# Shaping a minibinder against the protease Prp

The binder covers a surface made mostly of β-strands, with a little helix at one edge, on the ribosomal-processing cysteine protease Prp from an unclassified Dehalobacter. It has 72 residues and meets this surface with two helices and the loop between them.

Target sequence: MIKVSVSNNGFSVHGHANFKPYGEDIVCSAVSAITQSIANGLYKFCDASYASHEGLLAVYVSNPDDCCKALLFSLRYGLQQIQKEFPEYLSLTEVWDCA

Starting binder: SEEERRELLAETMEIGEALAYAYVEGRKNGDPQQRMSREELEHIVDMRTADLSPEDAARVKRRVDELIEELQ

Here is the predicted structure of the unmutated complex.
Amino acid sequence: MIKVSVSNNGFSVHGHANFKPYGEDIVCSAVSAITQSIANGLYKFCDASYASHEGLLAVYVSNPDDCCKALLFSLRYGLQQIQKEFPEYLSLTEVWDCA
Amino acid sequence: SEEERRELLAETMEIGEALAYAYVEGRKNGDPQQRMSREELEHIVDMRTADLSPEDAARVKRRVDELIEELQ
């Protein structure tokens, strides 16, 4: 199961989808594509840093403005759709009041 | 439930350990974007431990600190 947490200050993604090859690459690919796309937007337009290790990506945003928050909300919406279609493969936690 | 609490703690501990490895790896690689500060890492750990009891959150944070010291 892939575990994601999203807040106004960033996000983290951890885990590998340990499921049969049929279908599992689709979920991992979708999560990777959207998280990497949003991360690159955060690096470009926000004061963001990241830490990465096998099976983990964490991105932190200092003093997020509305643009940064919009990017993180877009991540949330995309992940919510993936979770809705594949609830057994993705766990999404939202922490919007941790500033 | 107590089962849910134990599962949440175990999951969060695994994530905390992975964060510690990622932090140390970023320090070694010299990548400016991978150079998350210790303070920034602590904010991420706070986010990941927000659903835990104070005691369980402290256990995760202690483990993260210990692992970083061991790996540096």

All structures and outcomes here are computed, with each effect drawn from comparing predicted interfaces, and nothing is measured. Substitutions are always in the binder, and each variant is made from, and compared with, the best design so far.

## The two helices and their connecting loop

Does predicted binding rise after changing Ile15 to Leu, Gln34 to Met and Ala50 to Met? No, it falls. Leu15 keeps the target's His14 but gives up its Lys3. Met34 still rests on target Tyr50, and Met50 gains a fuller contact with target Val95. Elsewhere, binder Glu14 and Met47 lose contacts. We cannot blame any one substitution, and the starting design stays.

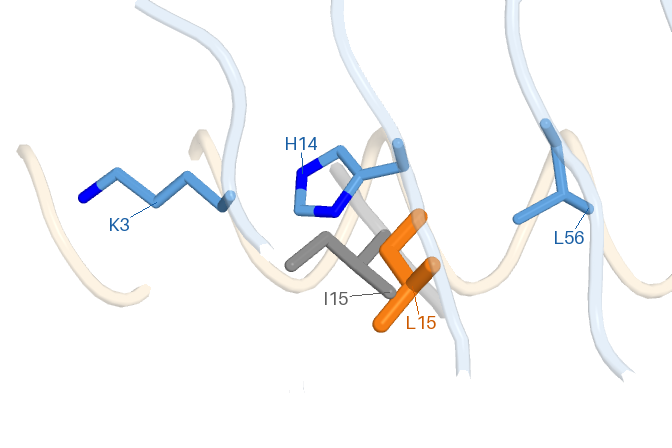
Ile15 to Leu near target Lys3, His14 and Leu56, with the old side chain gray, the new one orange and the target's residues blue. Each close-up shows one of several predicted models, with close polar atoms joined by dashes; the description keeps to bonds found in a majority of the models.

If we built a variant with Glu11 to Lys, Ala22 to Gly and Tyr23 to Phe, would it beat the best design so far? Probably not; it is predicted to fall far short, with no reliable placement on the target. Lys11 would bring a positive charge toward target Lys3. Gly22 removes the methyl group nestled against target Ala51, Ser52 and His53, and may loosen the helix. Tyr23 only grazed the target to begin with.

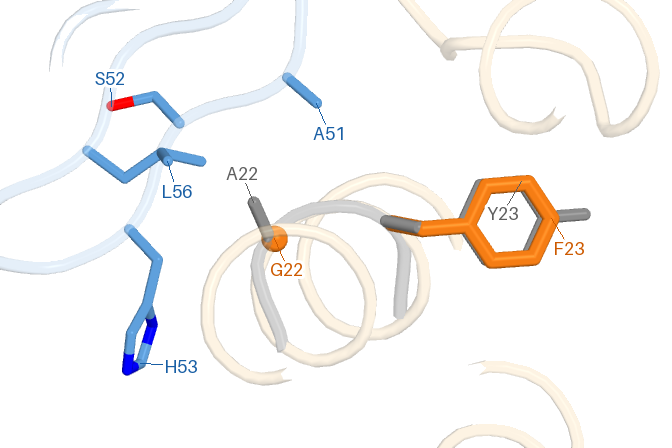
Ala22 to Gly and Tyr23 to Phe, laid onto the earlier pose, near target Ala51, Ser52, His53 and Leu56.

Does Glu40 to Phe reduce predicted affinity? No, it seems steady. The ring trades a hydrogen bond to target Ser49 for broad contact with target Ser49 through Ala51 and Ala58 through Tyr60. Binder Glu39 and His43 gain hydrogen bonds, while Ala22, Met36 and Ile44 lose contacts. Gains and losses apparently cancel, and Glu40 stays.

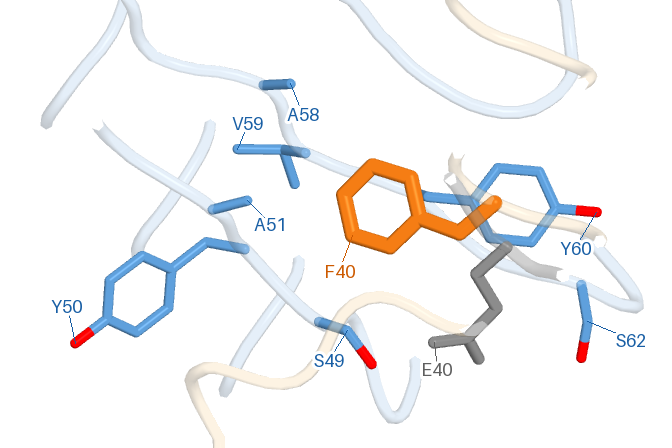
Glu40 to Phe among target Ser49, Tyr50, Ala51, Ala58, Val59 and Tyr60.

Is there any predicted binding penalty from Gln33 to Glu, Glu40 to Asp and Ile44 to Lys? Yes, a large one, and the complex becomes uncertain. Gln33 lay against target Tyr43 and Tyr50, and the other two against target Tyr60. New charges at 33 and 44 may suit these aromatic surfaces poorly, though their effects cannot be separated.

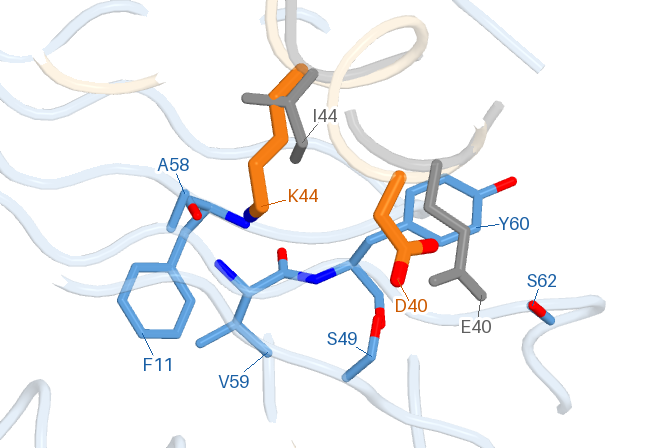
Ile44 to Lys and Glu40 to Asp, laid onto the earlier pose, near target Ser49, Ala58 and Tyr60.

Up, down or flat: where does predicted binding go with Glu11 to Ser, Leu19 to Gln, Asp31 to Glu and Glu40 to Met? Sharply down, with no dependable pose. Ser11 has less reach toward target Lys3, Gln19 puts a polar group against target Leu56, and Met40 is poorly equipped to keep the hydrogen bond to target Ser49. Glu31 also lengthens a side chain that bonded to target Tyr50. Any of these could contribute.

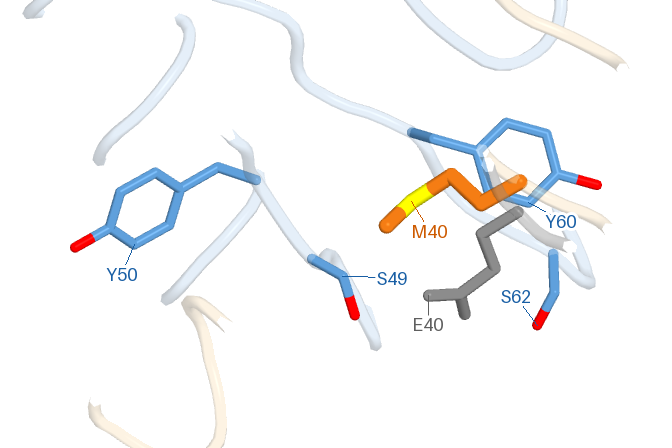
Glu40 to Met near target Ser49, Tyr50 and Tyr60.

## Around the target's histidines and tyrosines

How does Tyr21 to Glu alter the way the binder recognises the target? Predicted recognition worsens. Glu21 stays against target His53 and even adds a hydrogen bond, but binder Met47, on the other helix, loses target Ser5, Phe11 and Val95. Perhaps the ring helps seat the whole binder. A new hydrogen bond is no guarantee of a better interface.

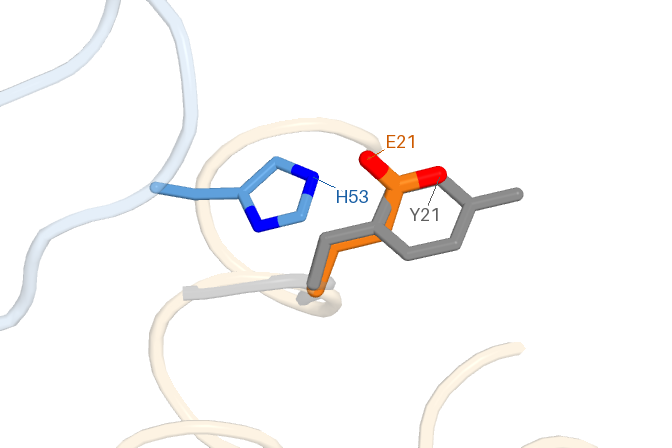
Tyr21 to Glu beside target His53.

Does modelled binding rise with Glu14 to His, Gln34 to Phe and Arg48 to Phe? No, it falls steeply, and the binder's position is unresolved. The old side chains touched target His14, Tyr50 and Ser5, respectively, and Arg48 also hydrogen-bonded to target Ser12. Rigid rings may be hard to fit where flexible chains were, but none is tested alone.

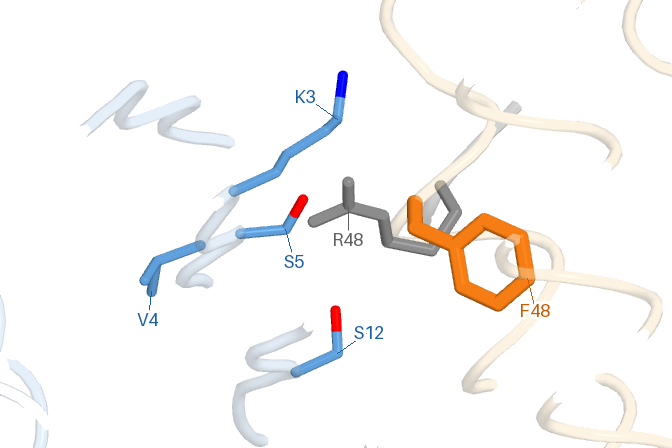
Arg48 to Phe near target Lys3, Val4, Ser5 and Ser12.

Would a variant with Ala22 to Asp, Glu25 to Asn, Asp31 to Tyr and Gln33 to Glu outdo the best design so far? Probably not; it is expected to bind far worse, and no convincing complex emerges. Asp22 puts a charge where a methyl group sat against the target. Glu25 was peripheral, but the substitutions at 31 and 33 both alter partners of target Tyr50, so there are several suspects.

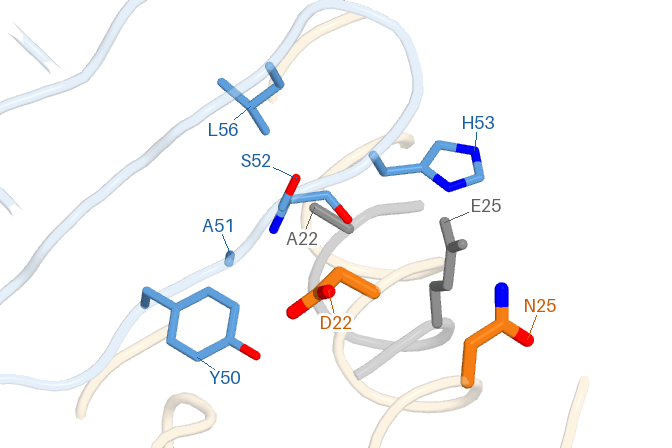
Ala22 to Asp and Glu25 to Asn near target Tyr50, Ala51, Ser52 and His53.

Do Gln33 to His, Arg48 to Leu and Asp51 to Glu reduce predicted affinity? No, it holds about level. His33 keeps the contacts with target Tyr43 and Tyr50 and adds a hydrogen bond to the backbone of target Ala48. Glu51 bonds to target Thr93, while Leu48 gives up the bond to target Ser12. The exchange looks even, and nothing is carried forward.

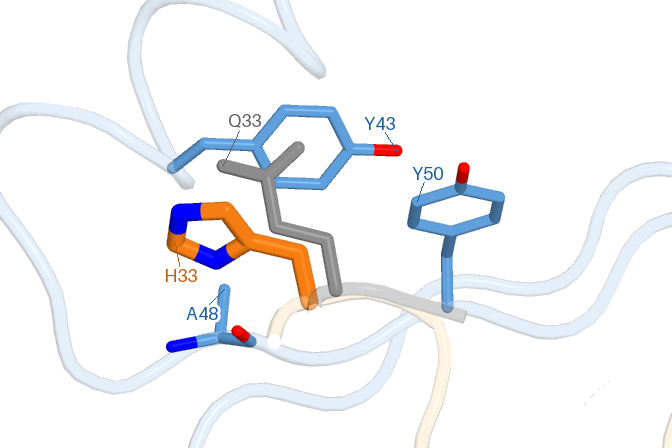
Gln33 to His beside target Tyr43, Ala48 and Tyr50.

## Helix side chains facing the strands

Any predicted penalty from Glu11 to Phe alone? Yes, a heavy one: the binder no longer settles convincingly on the target. Glu11 lay against target Lys3, and a phenyl ring cannot offer that lysine a negative charge. This suggests the acid matters, although without a trustworthy structure we cannot see why the loss is so large.

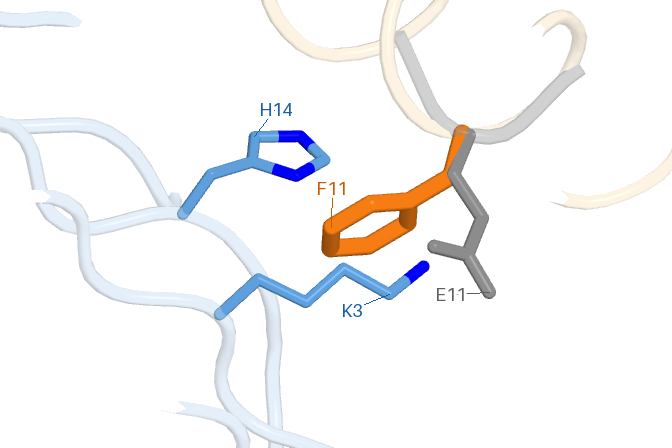
Glu11 to Phe, laid onto the earlier pose, near target Lys3 and His14.

Is modelled binding up, down or flat with Gln33 to Ile, Glu40 to Arg and Met47 to Ile? Far down, and the pose is in doubt. Met47 stretched across target Ser5, Ser7, Phe11 and Val95, which a shorter, branched chain may not manage. Arg40 reverses a charge beside target Ser49, and Ile33 changes a partner of target Tyr50, so the cause stays open.

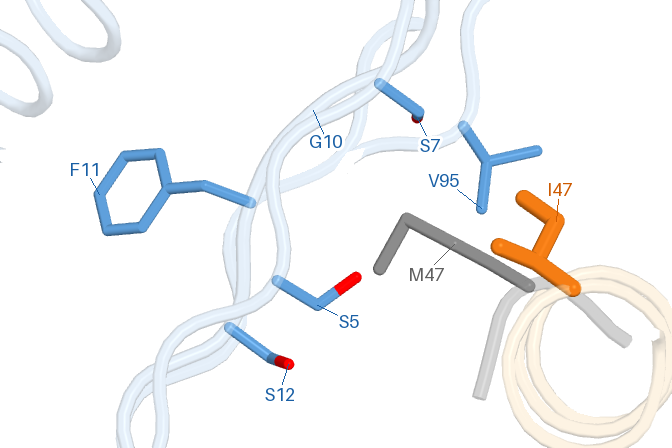
Met47 to Ile near target Ser5, Ser7, Phe11, Ser12 and Val95.

What does Ala22 to Asn do to recognition? In the prediction it worsens greatly, leaving no credible binding arrangement. Alanine fits closely against target Ala51, Ser52 and His53, where asparagine is probably too large and polar, and asparagine is also less at home in a helix. The variants containing Gly22 and Asp22 fared similarly, consistent with a site that favors a small helix former.

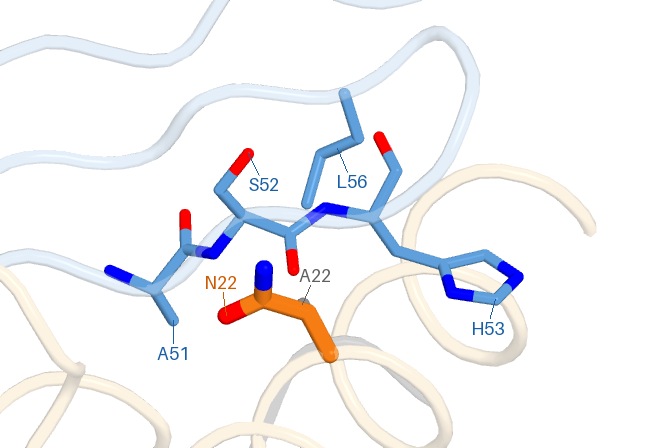
Ala22 to Asn, laid onto the earlier pose, near target Ala51, Ser52, His53 and Leu56.

## The loop and its flanking helices

Does predicted binding rise after Glu3 to Ala, Gln34 to His and Glu40 to Asp? Yes, it rises, and this becomes the best design so far. Gln34 touched only Tyr50 on the target; His34 lies against both Tyr43 and Tyr50 and pairs backbone to backbone with Tyr50, the role Gln33 had. Asp40 preserves the bond to target Ser49, and position 3 has no steady contact either way. Binder Ile15 and Met47 shed some contacts. The loop is a tempting explanation, but the credit belongs to the set.

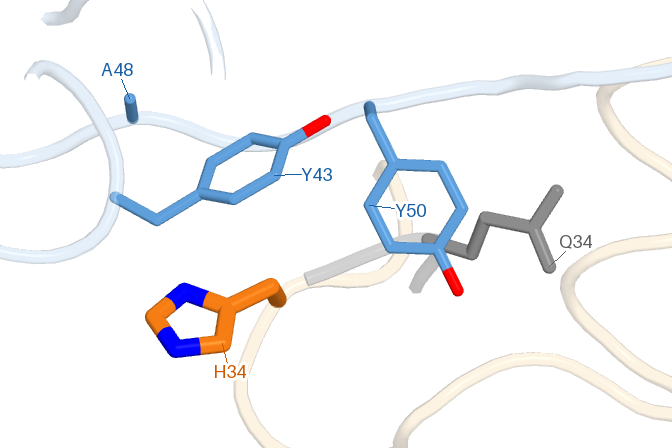
Gln34 to His, with the old binder laid onto the new pose, beside target Tyr43, Ala48 and Tyr50.

Would Gly30 to Asn beat this new design? Probably not; it is predicted to fall short. Gly30 brushed target Tyr50, whereas Asn30 finds no steady partner. Binder Asp31 gains contact with that tyrosine, and Met47 loses target Asn9. These small shifts do not clearly explain the decline, and glycine stays.

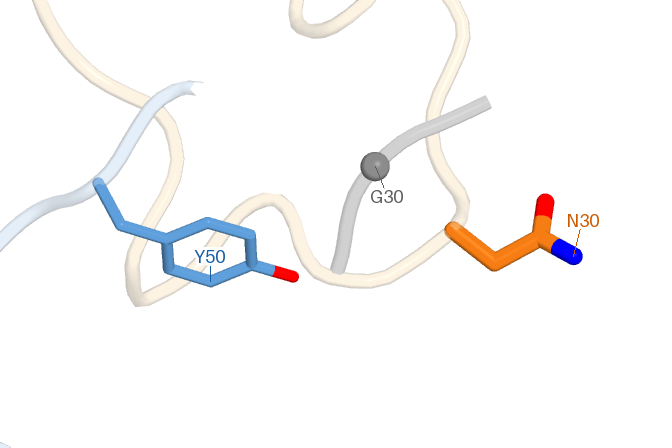
Gly30 to Asn near target Tyr50.

Does Glu11 to Tyr reduce affinity? Yes, predicted affinity decreases. In the best design so far, Glu11 forms a salt bridge with target Lys3. Tyr11 can lean against the lysine but cannot pair with its charge. The variants with Lys, Ser or Phe here also fell behind, which points toward keeping the acid.

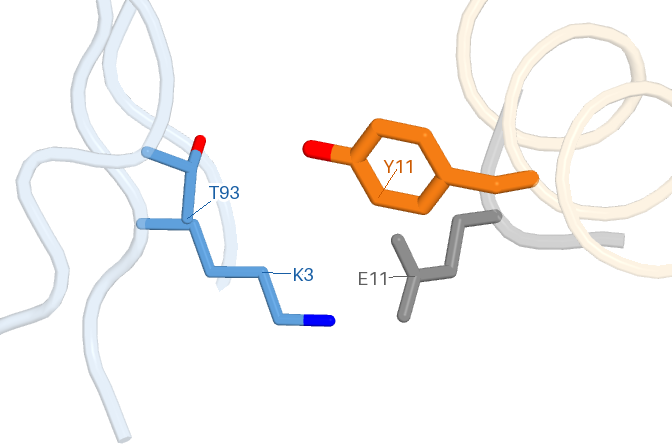
Glu11 to Tyr near target Lys3 and Thr93.

Any modelled penalty from Ile44 to Asn? Yes, a clear one. Isoleucine presses against the ring of target Tyr60, while asparagine only skims it and target Ala58. A new contact between binder Glu25 and target His53 does not make up the difference. The tyrosine seems to prefer a hydrophobic partner here, which also fits the variant containing Lys44.

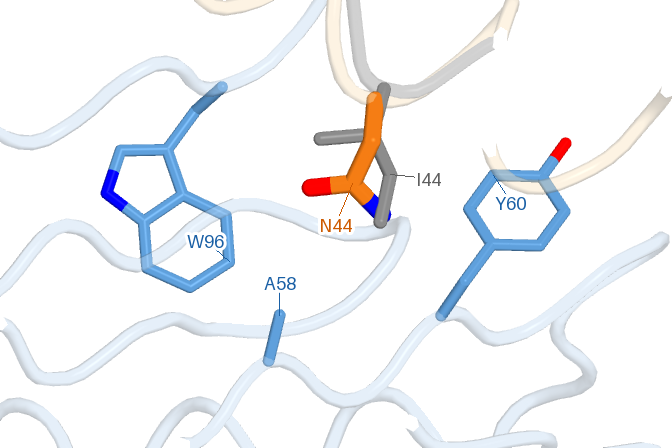
Ile44 to Asn near target Ala58 and Tyr60.

Up, down or flat for Ile15 to Thr? Up, by the prediction, and Thr15 is carried forward. Threonine keeps isoleucine's branched shape and its contact with target His14, and adds a hydrogen bond to that residue. Binder Ala18 now reaches His14 too, and Ile44 reaches target Ala58, though Asp31 loses a hydrogen bond and Arg48 exchanges one. A small polar partner apparently suits the histidine; the Leu15 tried earlier has no hydroxyl to offer.

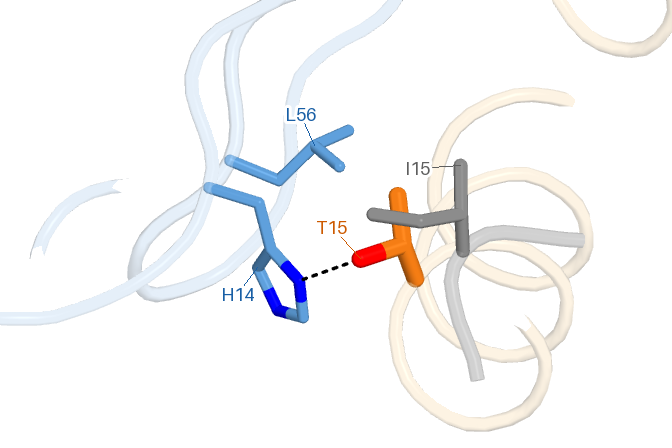
Ile15 to Thr beside target His14 and Leu56.

How do Leu8 to Arg, Gly30 to Asn, Gln33 to Lys and Arg48 to Ile alter recognition? It is predicted to improve, and all four are kept. Asn30 now lies against target Tyr50 and hydrogen-bonds to its backbone and side chain. Arg8 makes no steady contact, and Lys33 only brushes target Ala48. Ile48 surrenders the arginine's hydrogen bonds to target Lys3 and Ser12, while binder Met47 gains target Ser7 and Ser12. Asn30 alone was a setback in the earlier design, so its value may depend on its neighbours, and we cannot single it out.

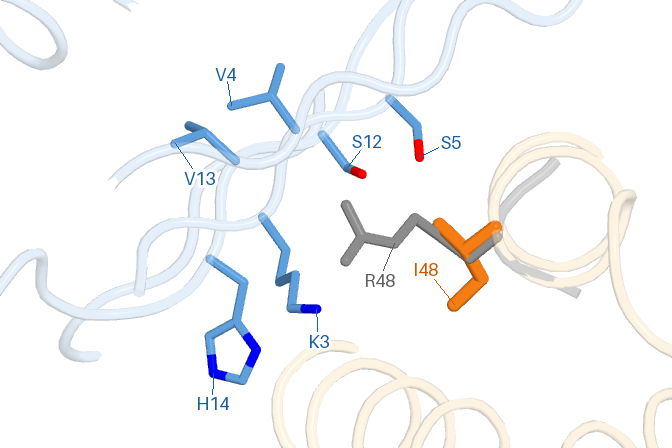
Arg48 to Ile near target Lys3, Ser5 and Ser12.

Does predicted binding rise with Glu14 to Ser, Glu25 to Trp, Met36 to Tyr and Asp40 to Ser? No, it drops sharply, with no secure docking. Glu14 was marginal, but Glu25 hydrogen-bonded to target His53 and Asp40 to target Ser49. Met36 fitted against target Ser49, Tyr50, Ala51 and Ala58, where a rigid ring may be crowded. None of these substitutions is kept.

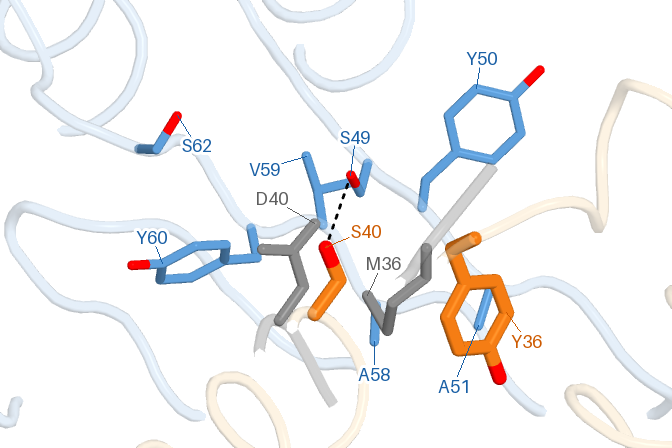
Met36 to Tyr and Asp40 to Ser near target Ser49, Tyr50, Ala51, Ala58 and Tyr60.

## What this surface asks of a binder

The best design overall carries Ala3, Arg8, Thr15, Asn30, Lys33, His34, Asp40 and Ile48. Its interface is modelled with confidence, and it is predicted to bind far better than the start.

Final binder: SEAERRERLAETMETGEALAYAYVEGRKNNDPKHRMSREDLEHIVDMITADLSPEDAARVKRRVDELIEELQ

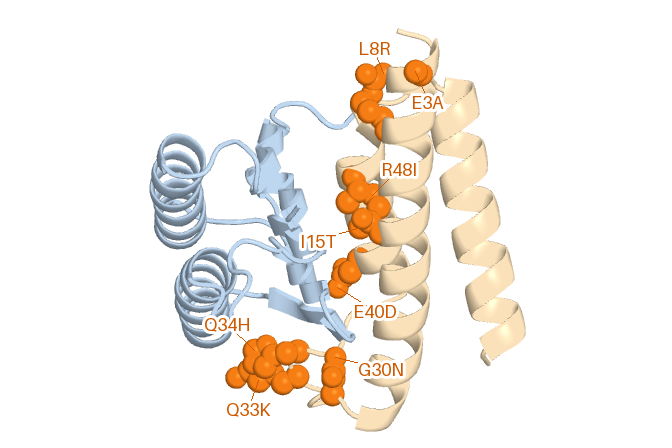
The whole final complex, with the target pale blue, the binder pale orange and side chains that differ from the start as orange spheres.

On the binder's first helix, the predictions favor an acid at 11 for target Lys3, a small hydroxyl side chain at 15 for target His14, and an aromatic ring at 21 with alanine at 22 against target His53. Each rests on a single substitution. Ala18 and Leu19 cover target Leu56.

In the loop, the favored design surrounds target Tyr50 with polar Asn30, the ring of His34 and flexible Met36, the last two also pairing with its backbone. This evidence comes from combined substitutions. On the second helix, the predictions favor a hydrophobic residue at 44 for target Tyr60. The best design also keeps an acid at 40 for target Ser49, though Phe was tolerated, and a long Met47 reaching target Phe11 and Val95. Position 48 can do without arginine's hydrogen bonds.

The predictions argue against aromatic rings at 11, an acid at 21, larger polar residues at 22 and a polar side chain at 44, and against assuming that extra contacts or hydrogen bonds will strengthen binding.